How does a small protein grip a surface that is oily in some places and charged in others? Here the site mixes greasy side chains with acids and arginines, and much of it is loop, where exposed backbone also offers hydrogen bonds. A binder has to cover the oily parts, pair with the charges and satisfy the backbone, all in one pose.

The target is a DUF2384 domain-containing protein from Microbacteriaceae, and the binder is a nanobody. Structures and outcomes alike are computed, not measured: each verdict reflects how a structure prediction model rates the variant's interface. Whether any of these designs really binds is unknown.

Target sequence: MDVVEYGSWRRAGDEARELTIAQIATRRREVLGVRLVAYIGGEGTTSVVGAWVEGRAVPSADSDARLRTAFHALGILLERWDAVTIQSWFKGMNPLLGDVSPSRFLRERAPEAASDVLVAARFAMIS

Starting nanobody sequence: DVQLVESGGGLVQPGGSLRLSCAASESLFRIRTMAWYRQGPGEQRELVAVINSDGGTVYADSVKGRFTISRDNAKNMVYLLMSNLRPEDTAVYYCNRGRTGPWGQGTQVTVSS

Folding the sequences together gives this model.
Amino acid sequence: MDVVEYGSWRRAGDEARELTIAQIATRRREVLGVRLVAYIGGEGTTSVVGAWVEGRAVPSADSDARLRTAFHALGILLERWDAVTIQSWFKGMNPLLGDVSPSRFLRERAPEAASDVLVAARFAMIS
Amino acid sequence: DVQLVESGGGLVQPGGSLRLSCAASESLFRIRTMAWYRQGPGEQRELVAVINSDGGTVYADSVKGRFTISRDNAKNMVYLLMSNLRPEDTAVYYCNRGRTGPWGQGTQVTVSS
Repeated sequence: MDVVEYGSWRRAGDEARELTIAQIATRRREVLGVRLVAYIGGEGTTSVVGAWVEGRAVPSADSDARLRTAFHALGILLERWDAVTIQSWFKGMNPLLGDVSPSRFLRERAPEAASDVLVAARFAMIS
Repeated sequence: DVQLVESGGGLVQPGGSLRLSCAASESLFRIRTMAWYRQGPGEQRELVAVINSDGGTVYADSVKGRFTISRDNAKNMVYLLMSNLRPEDTAVYYCNRGRTGPWGQGTQVTVSS
């Protein structure tokens, strides 16, 4: 069987649920950039992302949930977009989210509300 | 300035169905994204379904396969057909052009045995 495929991106929801945050951060940091990952996680510095990647620290439950939602959205957006476009989408105002950015929405809302970002990401893929 | 009026809510048993309607006043309706949001007791308002001007739709995972958003551009109407309703679908339902601007009064859906 030829397994050279886009499989790691097609299963974004499964990966966001199943992988450790260190595994997710390792695979996604290059696409989102370390500053955006730290921001979404609710952190003031980017050094914490390195600690997560290396397994020297574990994010809080809330940070973990926010980051997993972000990586799920990232996997959806990678269907059509490159890293620069995806980063712009995370930083730009989104009308479905109340004219705040997806990154700000994730950082500022309870993790249970983060599913709105997934709806917005899917909508971006059909707009 | 009231632009959106929701209706069609009510009390239903689990497994039941309802069709919500949203009357939108505006010449811009057909070129705008329309969405349904809901807010349950003590919860934040959450996005349920979105429809673009061309009829493309996306749904929250919690309602996918049970709810259908649709629009009638000639009548400036958006609908939400809700099937197989569950108690957790109990909420005030709102339509809007996104999460911006003034909200209508919404329409209450209560799913209880």

Numbering simply runs along each chain, so it will not match standard antibody schemes.

What holds the starting pose together? On the binder, Thr33, Val50, Asn52 and Val58 all pack against the target's Phe123. Leu47 covers Leu96 and Val119, and Asp61 forms a salt bridge with the target's Arg122. In the third binding loop (CDR3), Arg99 forms a salt bridge with the target's Asp116. Each step below starts from the best design so far, called the parent sequence.

## Step 1: T33E/R99Q

Thr33, in the first binding loop (CDR1), packs on the target's Phe123. Arg99 pairs with Asp116, hydrogen-bonds to the backbone of Pro95 and Leu96, and packs on Leu97, Gly98 and Phe105. Is the T33E/R99Q variant worth synthesizing if my goal is tighter predicted binding?

No, it is predicted to bind much worse, so the starting design remains the parent sequence. The model finds no docked pose it trusts, which leaves no new contacts to read. A likely reason is charge: glutamine is neutral and cannot replace arginine's salt bridge to Asp116. Glu33 may hurt too, and the pair does not separate them.

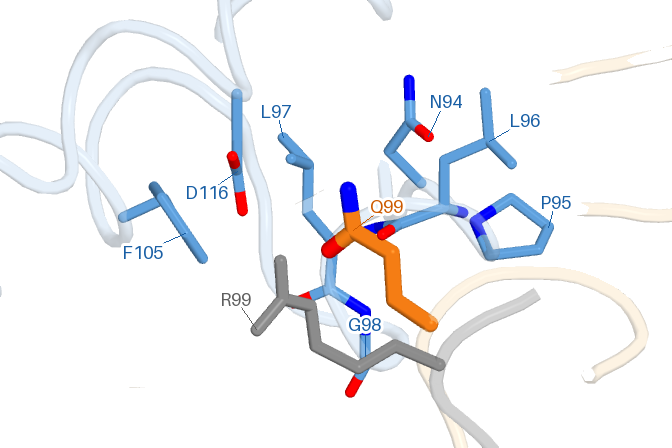
Close-up of R99Q laid onto the earlier design's pose, with the old side chain gray, the new one orange and target residues including Pro95, Leu96, Phe105 and Asp116 blue. These views use one predicted model apiece and draw its polar contacts as dashes; a bond that most other predictions lack is treated as absent in the text.

## Step 2: I31L/G56R

Ile31, in CDR1, has no lasting contact with the target. Gly56, in the second binding loop (CDR2), only grazes Ile126. How does I31L/G56R change predicted affinity for the target?

It probably raises it, and this variant becomes the parent sequence. Leu31 still makes no lasting contact, while Arg56 packs on Ile126 and its side chain hydrogen-bonds to that residue's backbone. The likely gain is reach: arginine has a long polar side chain where glycine has none. The contacts point to position 56, although the two replacements are not tested apart.

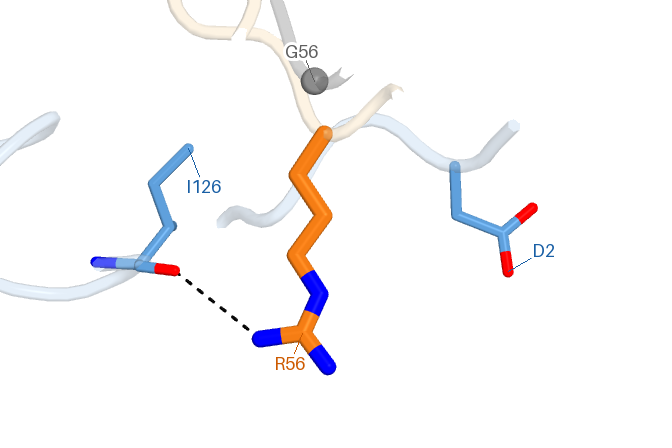
Close-up of G56R with the target's Asp2 and Ile126.

## Step 3: A35Y/V50S

Ala35, in CDR1, lightly touches Leu96. Val50, in CDR2, packs on both Leu96 and Phe123. Does A35Y/V50S damage predicted binding to the target?

It does; predicted binding suffers badly, and the parent sequence stays as it is. No reliable pose emerges, so the new contacts are unknown. Serine is smaller and more polar than valine, which plausibly weakens the cover over two oily residues. The much bulkier Tyr35 could equally be responsible.

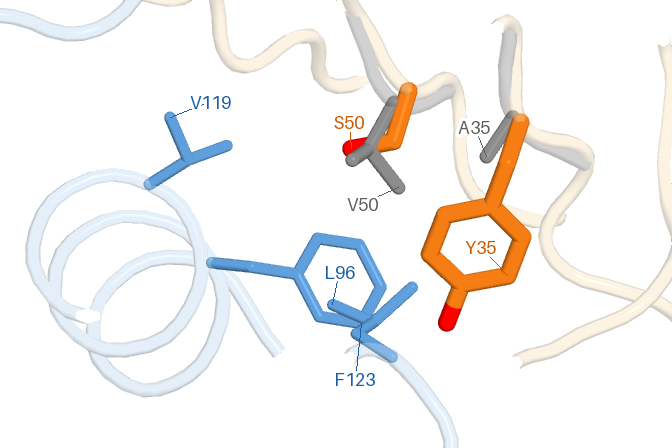
Close-up of V50S and A35Y laid onto the earlier design's pose, with the target's Leu96, Val119 and Phe123.

## Step 4: G55S/R56N/R99E

Gly55 has no lasting contact. Arg56 holds Ile126 through packing and a hydrogen bond, and Arg99 keeps its salt bridge to Asp116 along with its contacts from Pro95 to Phe105. Does the model expect G55S/R56N/R99E to hold the target better or worse than the parent sequence?

Worse, and by a large predicted margin; the parent sequence is kept. The model cannot place the variant with confidence. Glutamate reverses the charge at position 99, so a residue that attracted Asp116 would now be expected to repel it. Asn56 and Ser55 change at the same time, so their shares stay unknown.

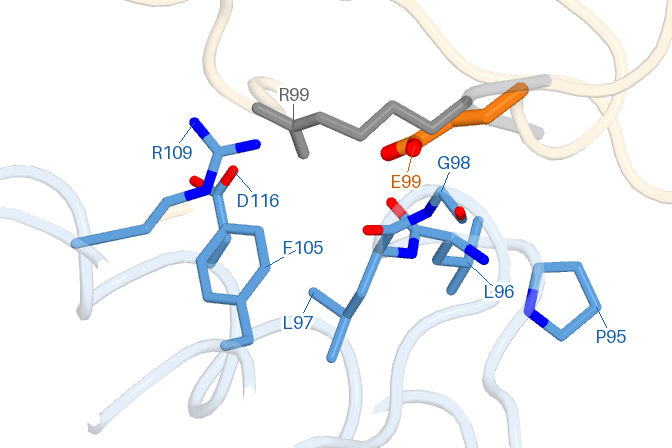
Close-up of R99E laid onto the earlier design's pose, with target residues including Pro95, Phe105, Arg109 and Asp116.

## Step 5: I51M/G98S

Ile51, in CDR2, makes no lasting contact with the target. Gly98, next to Arg99 in CDR3, just brushes Pro95. Is the I51M/G98S variant worth synthesizing if my goal is tighter predicted binding?

No, it is predicted to bind far worse, and the parent sequence is unchanged. No trusted pose is left. The earlier contacts do not explain such a large drop, since neither residue was doing much at the interface, and the two replacements cannot be told apart.

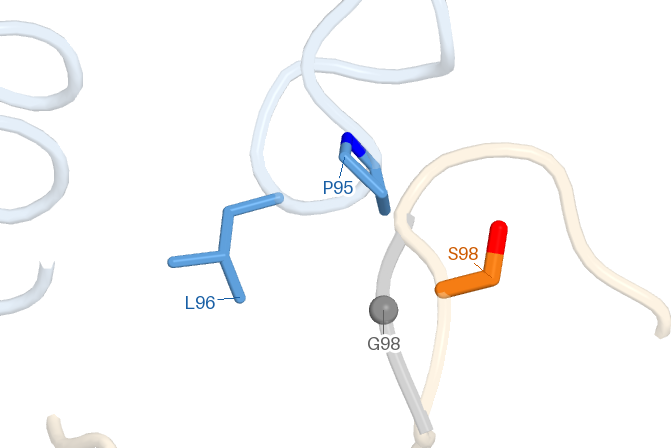
Close-up of G98S laid onto the earlier design's pose, with the target's Pro95 and Leu96.

## Step 6: V50L/N52L

Val50 packs on Leu96 and Phe123, and its CDR2 neighbor Asn52 also packs on Phe123. How does V50L/N52L change predicted affinity for the target?

It probably lowers it sharply, so the parent sequence carries on. Again there is no trustworthy pose to inspect. Leucine is as oily as valine, so lost greasiness at position 50 is not the answer here. Leucine is larger than valine, and a poor fit is one possible reason, but Leu52 also removes a polar side chain and may matter as much.

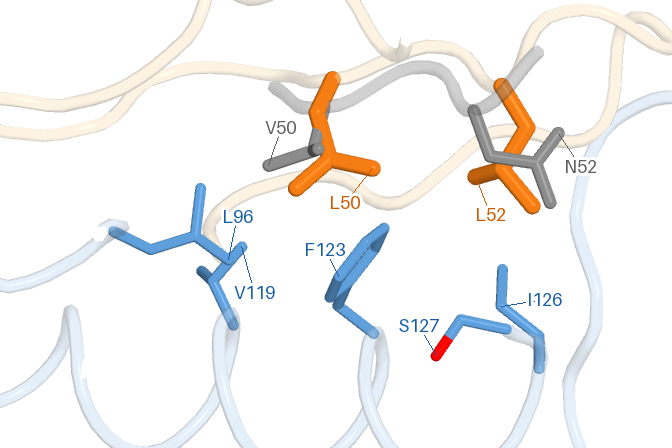
Close-up of V50L and N52L, with target residues including Leu96, Phe123 and Ile126.

## Step 7: R56I/R99L

Arg56 packs on Ile126 and hydrogen-bonds to its backbone. Arg99 makes its salt bridge to Asp116 and packs on the stretch from Leu96 to Gly98 and on Phe105. Does R56I/R99L damage predicted binding to the target?

It does; binding is predicted to suffer heavily, and the parent sequence stands. The model settles on no clear pose. Leucine could still offer an oily surface, but it has no charge to pair with Asp116, which is the likeliest loss. Ile56 also gives up a hydrogen bond, so the blame may be shared.

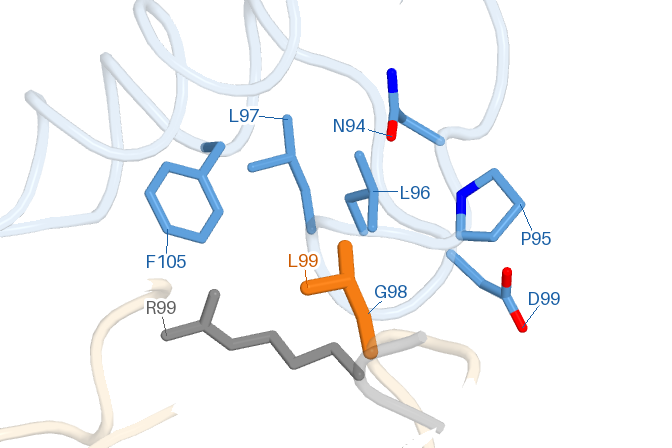
Close-up of R99L laid onto the earlier design's pose, with target residues including Pro95, Leu96, Leu97 and Phe105.

## Step 8: A35L/V50Q/G98M

Ala35 lightly touches Leu96, Val50 packs on Leu96 and Phe123, and Gly98 skims Pro95. Does the model expect A35L/V50Q/G98M to hold the target better or worse than the parent sequence?

Worse, by a wide computed margin, and the parent sequence is retained. No dependable pose remains. Glutamine puts a polar group where valine covers oily residues, a plausible cost. The other two replacements both add bulk, and nothing here isolates any of the three.

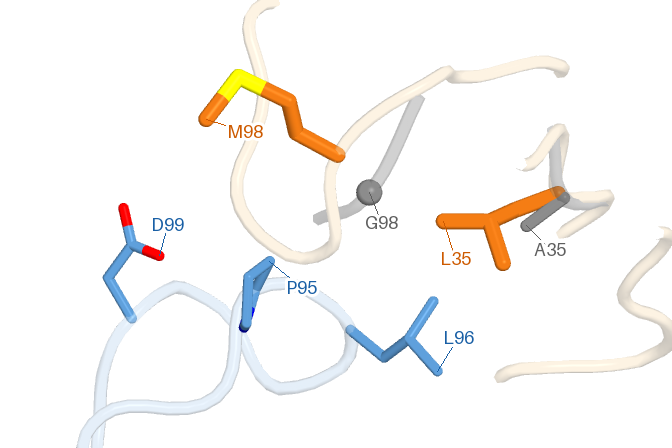
Close-up of G98M and A35L laid onto the earlier design's pose, with the target's Pro95, Leu96 and Asp99.

## Step 9: N52S/R99I

Asn52 packs on Phe123. Arg99 supplies the salt bridge to Asp116, the hydrogen bonds to Pro95 and Leu96, and the packing around them. Is the N52S/R99I variant worth synthesizing if my goal is tighter predicted binding?

No, it is predicted to bind much worse, and the parent sequence does not change. This time a pose can be read, and it has shifted. Ser52 has no lasting contact, Ile99 scarcely meets Pro95, and the binder's Gln44 loses its hydrogen bond to the target's Arg109. Isoleucine cannot form a salt bridge, which probably helps to loosen this region, though Ser52 may contribute.

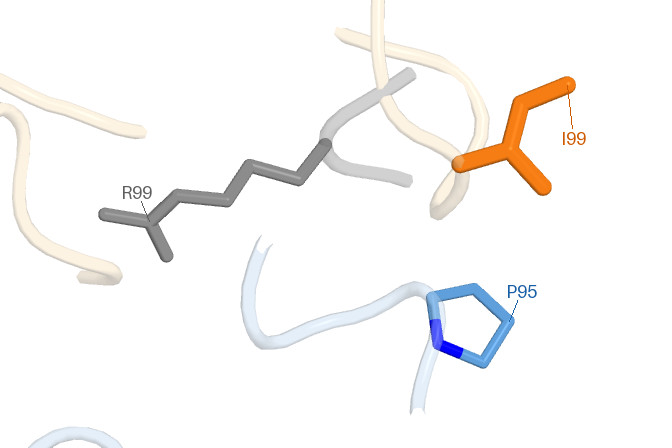
Close-up of R99I with the old binder laid onto the new pose, showing the target's Pro95.

## Step 10: D54S/G55D

Asp54 and Gly55 sit side by side in CDR2, and neither has a lasting contact with the target. How does D54S/G55D change predicted affinity for the target?

It probably leaves it unchanged, so the parent sequence is kept. Ser54 and Asp55 also make no lasting contact. The result fits the picture: the swap moves a negative charge along by one residue, in a spot that is not engaging the target.

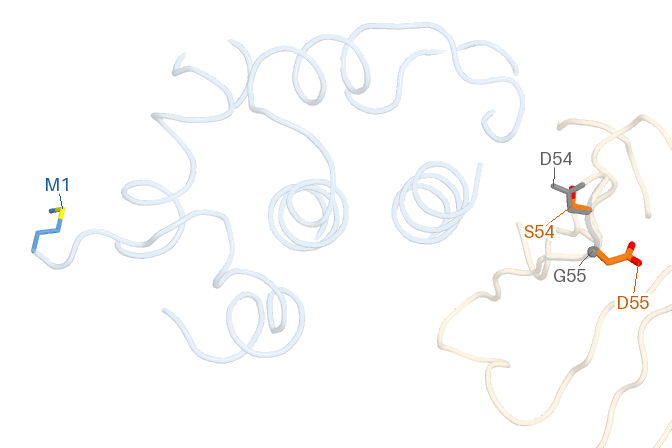
Close-up of G55D and D54S, with the target's Met1.

## Step 11: N52F/T57D

Asn52 packs on Phe123. Thr57, further along CDR2, lies lightly against Asp2, Val3, Val4 and Ile126. Does N52F/T57D damage predicted binding to the target?

It does; predicted binding falls a long way, and the parent sequence remains. The model offers no pose worth reading. Asp57 would bring a negative charge close to the target's own Asp2, a likely source of repulsion. The much larger Phe52 is an equally open suspect.

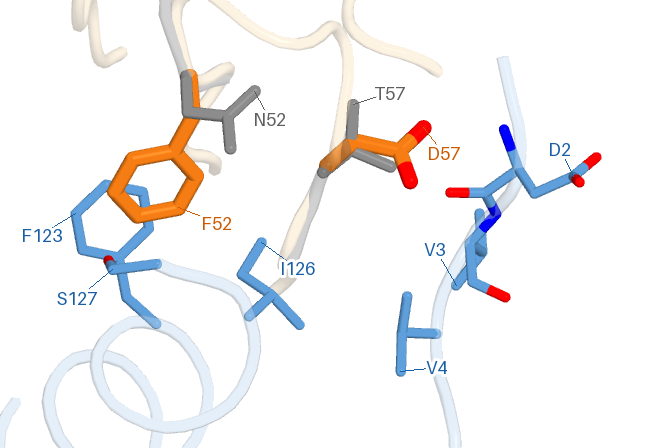
Close-up of N52F and T57D laid onto the earlier design's pose, with target residues including Asp2, Val4, Phe123 and Ile126.

## Step 12: R32N/D54E

Arg32, in CDR1, and Asp54, in CDR2, both lack lasting contact with the target. Does the model expect R32N/D54E to hold the target better or worse than the parent sequence?

Better, according to the prediction, and this variant becomes the new parent sequence. Asn32 still makes no lasting contact, and Glu54 only grazes Met1. These contacts do not account for the gain, and neither replacement can claim it alone.

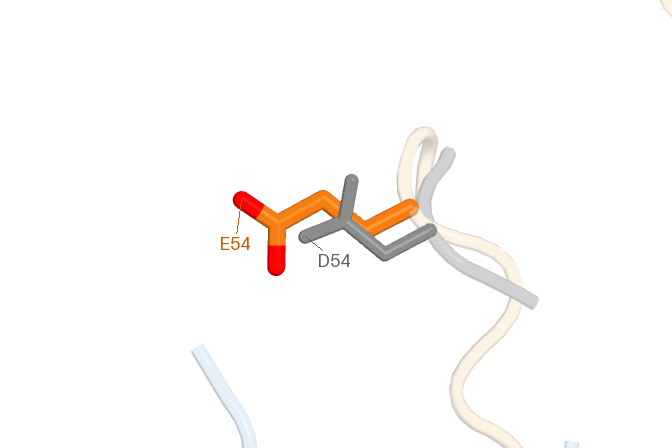
Close-up of D54E, with no target residue near enough to be drawn.

## Step 13: N52F/R56M

Asn52 packs on Phe123, and Arg56 packs on Ile126. Is the N52F/R56M variant worth synthesizing if my goal is tighter predicted binding?

No, it is predicted to bind far worse, and the parent sequence holds its place. No convincing pose is found. Phenylalanine is much bulkier than asparagine and lacks its polar group, so it may not suit position 52. Met56 is a second possible cause, because the two arrive together.

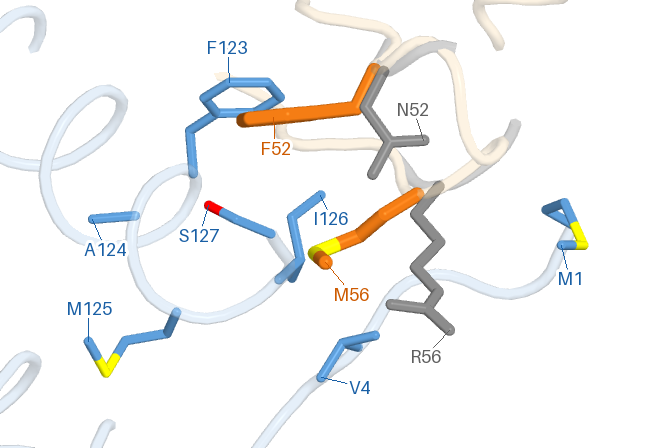
Close-up of N52F and R56M laid onto the earlier design's pose, with target residues including Val4, Phe123 and Ile126.

## Step 14: T33F/I51T/Y59R

Thr33 packs on Phe123, and Ile51 barely reaches the same residue. Tyr59, at the end of CDR2, packs on Val3 and hydrogen-bonds to Arg122 through its own backbone. How does T33F/I51T/Y59R change predicted affinity for the target?

It probably raises it, and the variant becomes the parent sequence. Phe33 now packs on Pro95 and Leu96 as well as Phe123. Thr51 still barely reaches Phe123, and Arg59 keeps both of Tyr59's contacts. Elsewhere, Asn52 gains a side-chain hydrogen bond to the backbone of Ile126, and Thr57 gains hydrogen bonds to Asp2 and Val4. A large aromatic ring suits an oily patch, so Phe33 is a plausible contributor, but the three replacements are not separated.

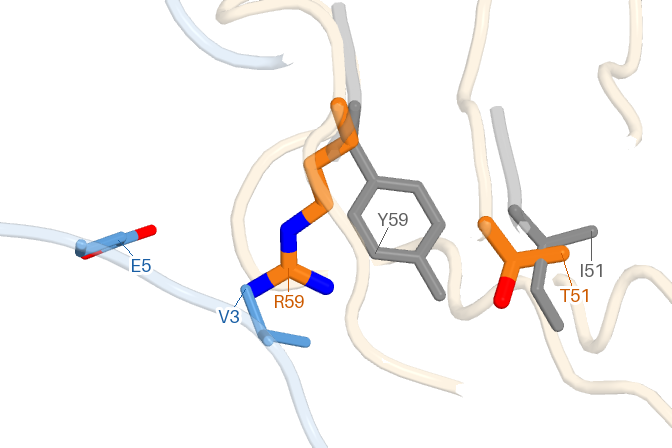
Close-up of Y59R and I51T, with the target's Val3 and Glu5.

## Step 15: G55D/V58W

Gly55 now lightly touches Asp2. Val58 packs on four target residues: Trp9, Arg122, Phe123 and Ile126. Does G55D/V58W damage predicted binding to the target?

It does; the predicted loss is large, and the parent sequence is unchanged. The model no longer gives a pose to rely on. Tryptophan is far larger than valine and may not fit among so many neighbors. Asp55 cannot be cleared, since it would sit near the acidic Asp2.

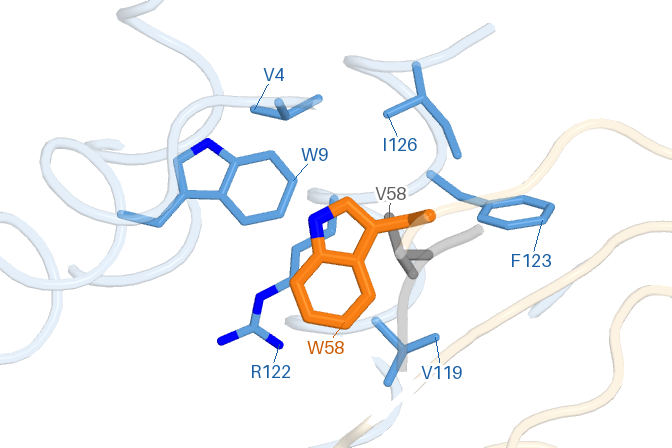
Close-up of V58W, with target residues including Trp9, Arg122, Phe123 and Ile126.

## Step 16: R59L/R99L

Arg59 packs on Val3 and hydrogen-bonds to Arg122 through its backbone. Arg99 pairs with Asp116, bonds to the backbone of Pro95, and packs on Leu97, Gly98 and Phe105. Does the model expect R59L/R99L to hold the target better or worse than the parent sequence?

Worse, with a large predicted drop, so the parent sequence stays. Leu59 and Leu99 keep only faint contact with Arg122 and Pro95. Gln44 loses Arg109, Arg56 loses Val4, and Thr57 loses its backbone bond to Asp2. The missing charge at position 99 is again a likely factor, though Leu59 changes alongside it.

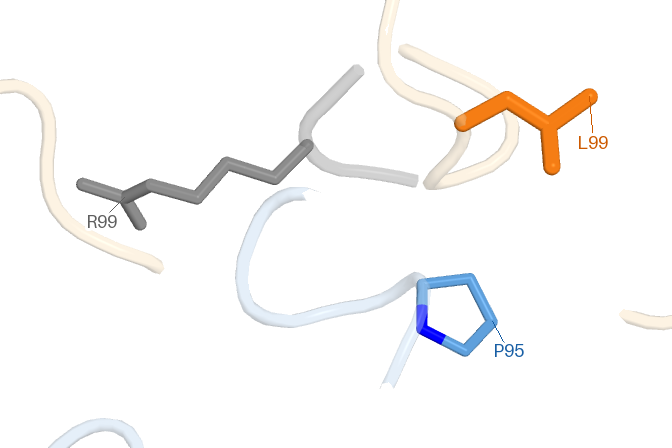
Close-up of R99L with the old binder laid onto the new pose, showing the target's Pro95.

## Step 17: G55K/R59W/R99W

Gly55 lightly touches Asp2, Arg59 holds Val3 and Arg122, and Arg99 anchors CDR3 at Asp116 and Pro95. Is the G55K/R59W/R99W variant worth synthesizing if my goal is tighter predicted binding?

No, its predicted binding is worse, so the parent sequence is kept, although a readable pose survives. Lys55 gains a backbone hydrogen bond with Asp2, and Trp59 retains the contacts of Arg59. Trp99 keeps Pro95, Leu97 and Gly98 but loses Phe105 and the salt bridge to Asp116, and the binder's Thr100 loses its hydrogen bond to Asp99. Tryptophan brings surface but no charge, which probably explains part of the deficit.

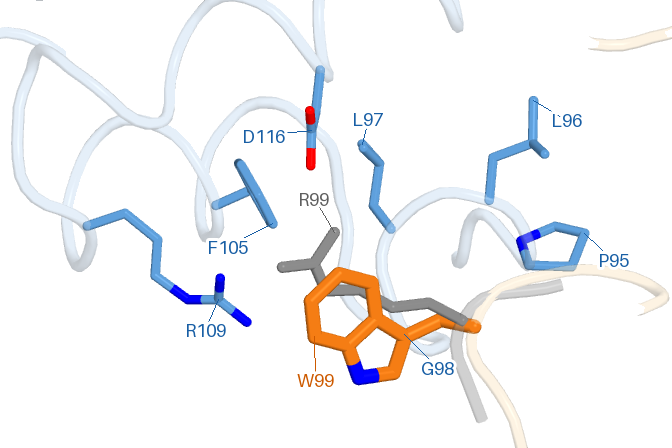
Close-up of R99W, with target residues including Pro95, Leu97, Phe105 and Asp116.

## Step 18: T51V/N52R/T57I

Thr51 barely reaches Phe123. Asn52 packs on Phe123 and hydrogen-bonds to the backbone of Ile126, while Thr57 hydrogen-bonds to Asp2, Val3 and Val4. How does T51V/N52R/T57I change predicted affinity for the target?

It probably lowers it, and the parent sequence stays in place. Val51 has no lasting contact. Arg52 packs on Phe123, Ile126 and Ser127 but loses the hydrogen bond to Ile126. Ile57 only skims Ile126, and all of Thr57's hydrogen bonds are gone. Isoleucine's side chain cannot hydrogen-bond, a likely part of the loss, though Arg52 may share in it.

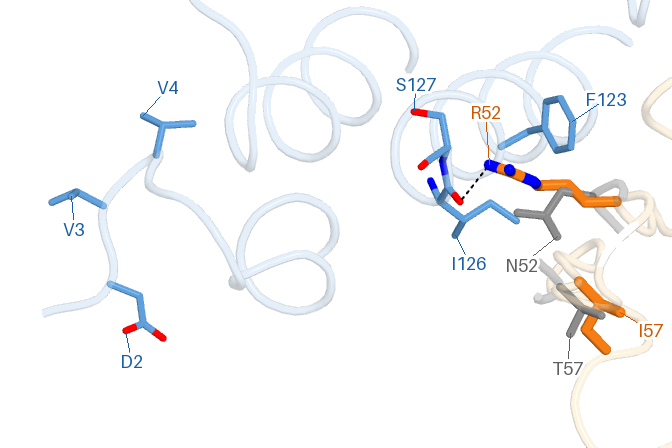
Close-up of T57I and N52R, with target residues including Asp2, Val4, Phe123 and Ile126.

## Which design comes out on top?

The T33F/I51T/Y59R variant from step 14 is the overall best. It also carries I31L/G56R and R32N/D54E, and it is predicted to bind far better than the starting design, with a confident interface.

Final nanobody sequence: DVQLVESGGGLVQPGGSLRLSCAASESLFRLNFMAWYRQGPGEQRELVAVTNSEGRTVRADSVKGRFTISRDNAKNMVYLLMSNLRPEDTAVYYCNRGRTGPWGQGTQVTVSS

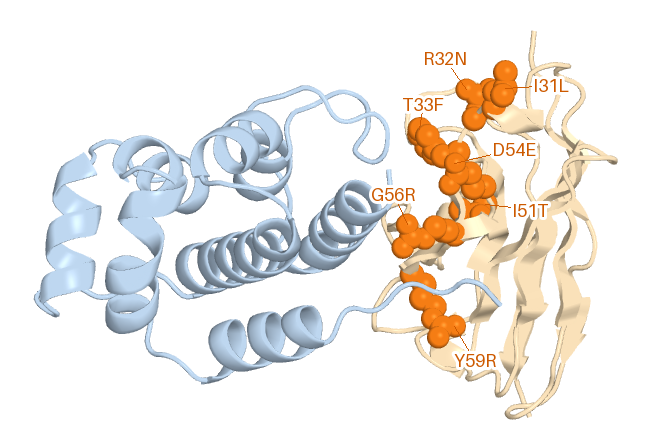
The whole final complex, with the target pale blue, the binder pale orange and the side chains that differ from the start shown as orange spheres.

## What does this target want from a binder?

The predictions most consistently favor arginine at position 99, where it meets Asp116 and the loop around Pro95. Glutamine, glutamate, leucine, isoleucine and tryptophan all appear there only in variants that score worse. Each came with other replacements, but all of them lose the positive charge.

Around Phe123 and Leu96, the predictions favor oily side chains of the right size. Phenylalanine at 33 looks promising, while glutamate there appears in a failed pair. Valine is the safer choice at 50 and 58: serine, leucine and glutamine at 50, and tryptophan at 58, occur only in losing combinations.

Along the edge formed by Asp2 to Val4 and Ile126, asparagine at 52 and threonine at 57 supply hydrogen bonds in the final design, and no replacement tried at either position is in a winning variant. Arginine at 56 is favored over glycine, with some doubt because Leu31 arrived with it. Position 59 seems more flexible: tyrosine, arginine and tryptophan all keep the same contacts there, though leucine, tried alongside a change at 99, does not.

The framework helps as well: Asp61 pairs with Arg122, Lys64 with Glu5, and Leu47 covers Leu96 and Val119. None of these was varied, so keeping them is the cautious choice.

What is best avoided? Chiefly, giving up the positive charge facing Asp116. Negative charge at position 57, beside Asp2, is also doubtful. Bulk at Ala35, or any side chain at Gly98, looks risky too, though those replacements were never tested alone. The benefit of R32N/D54E remains unexplained, a reminder that contacts do not tell the whole story.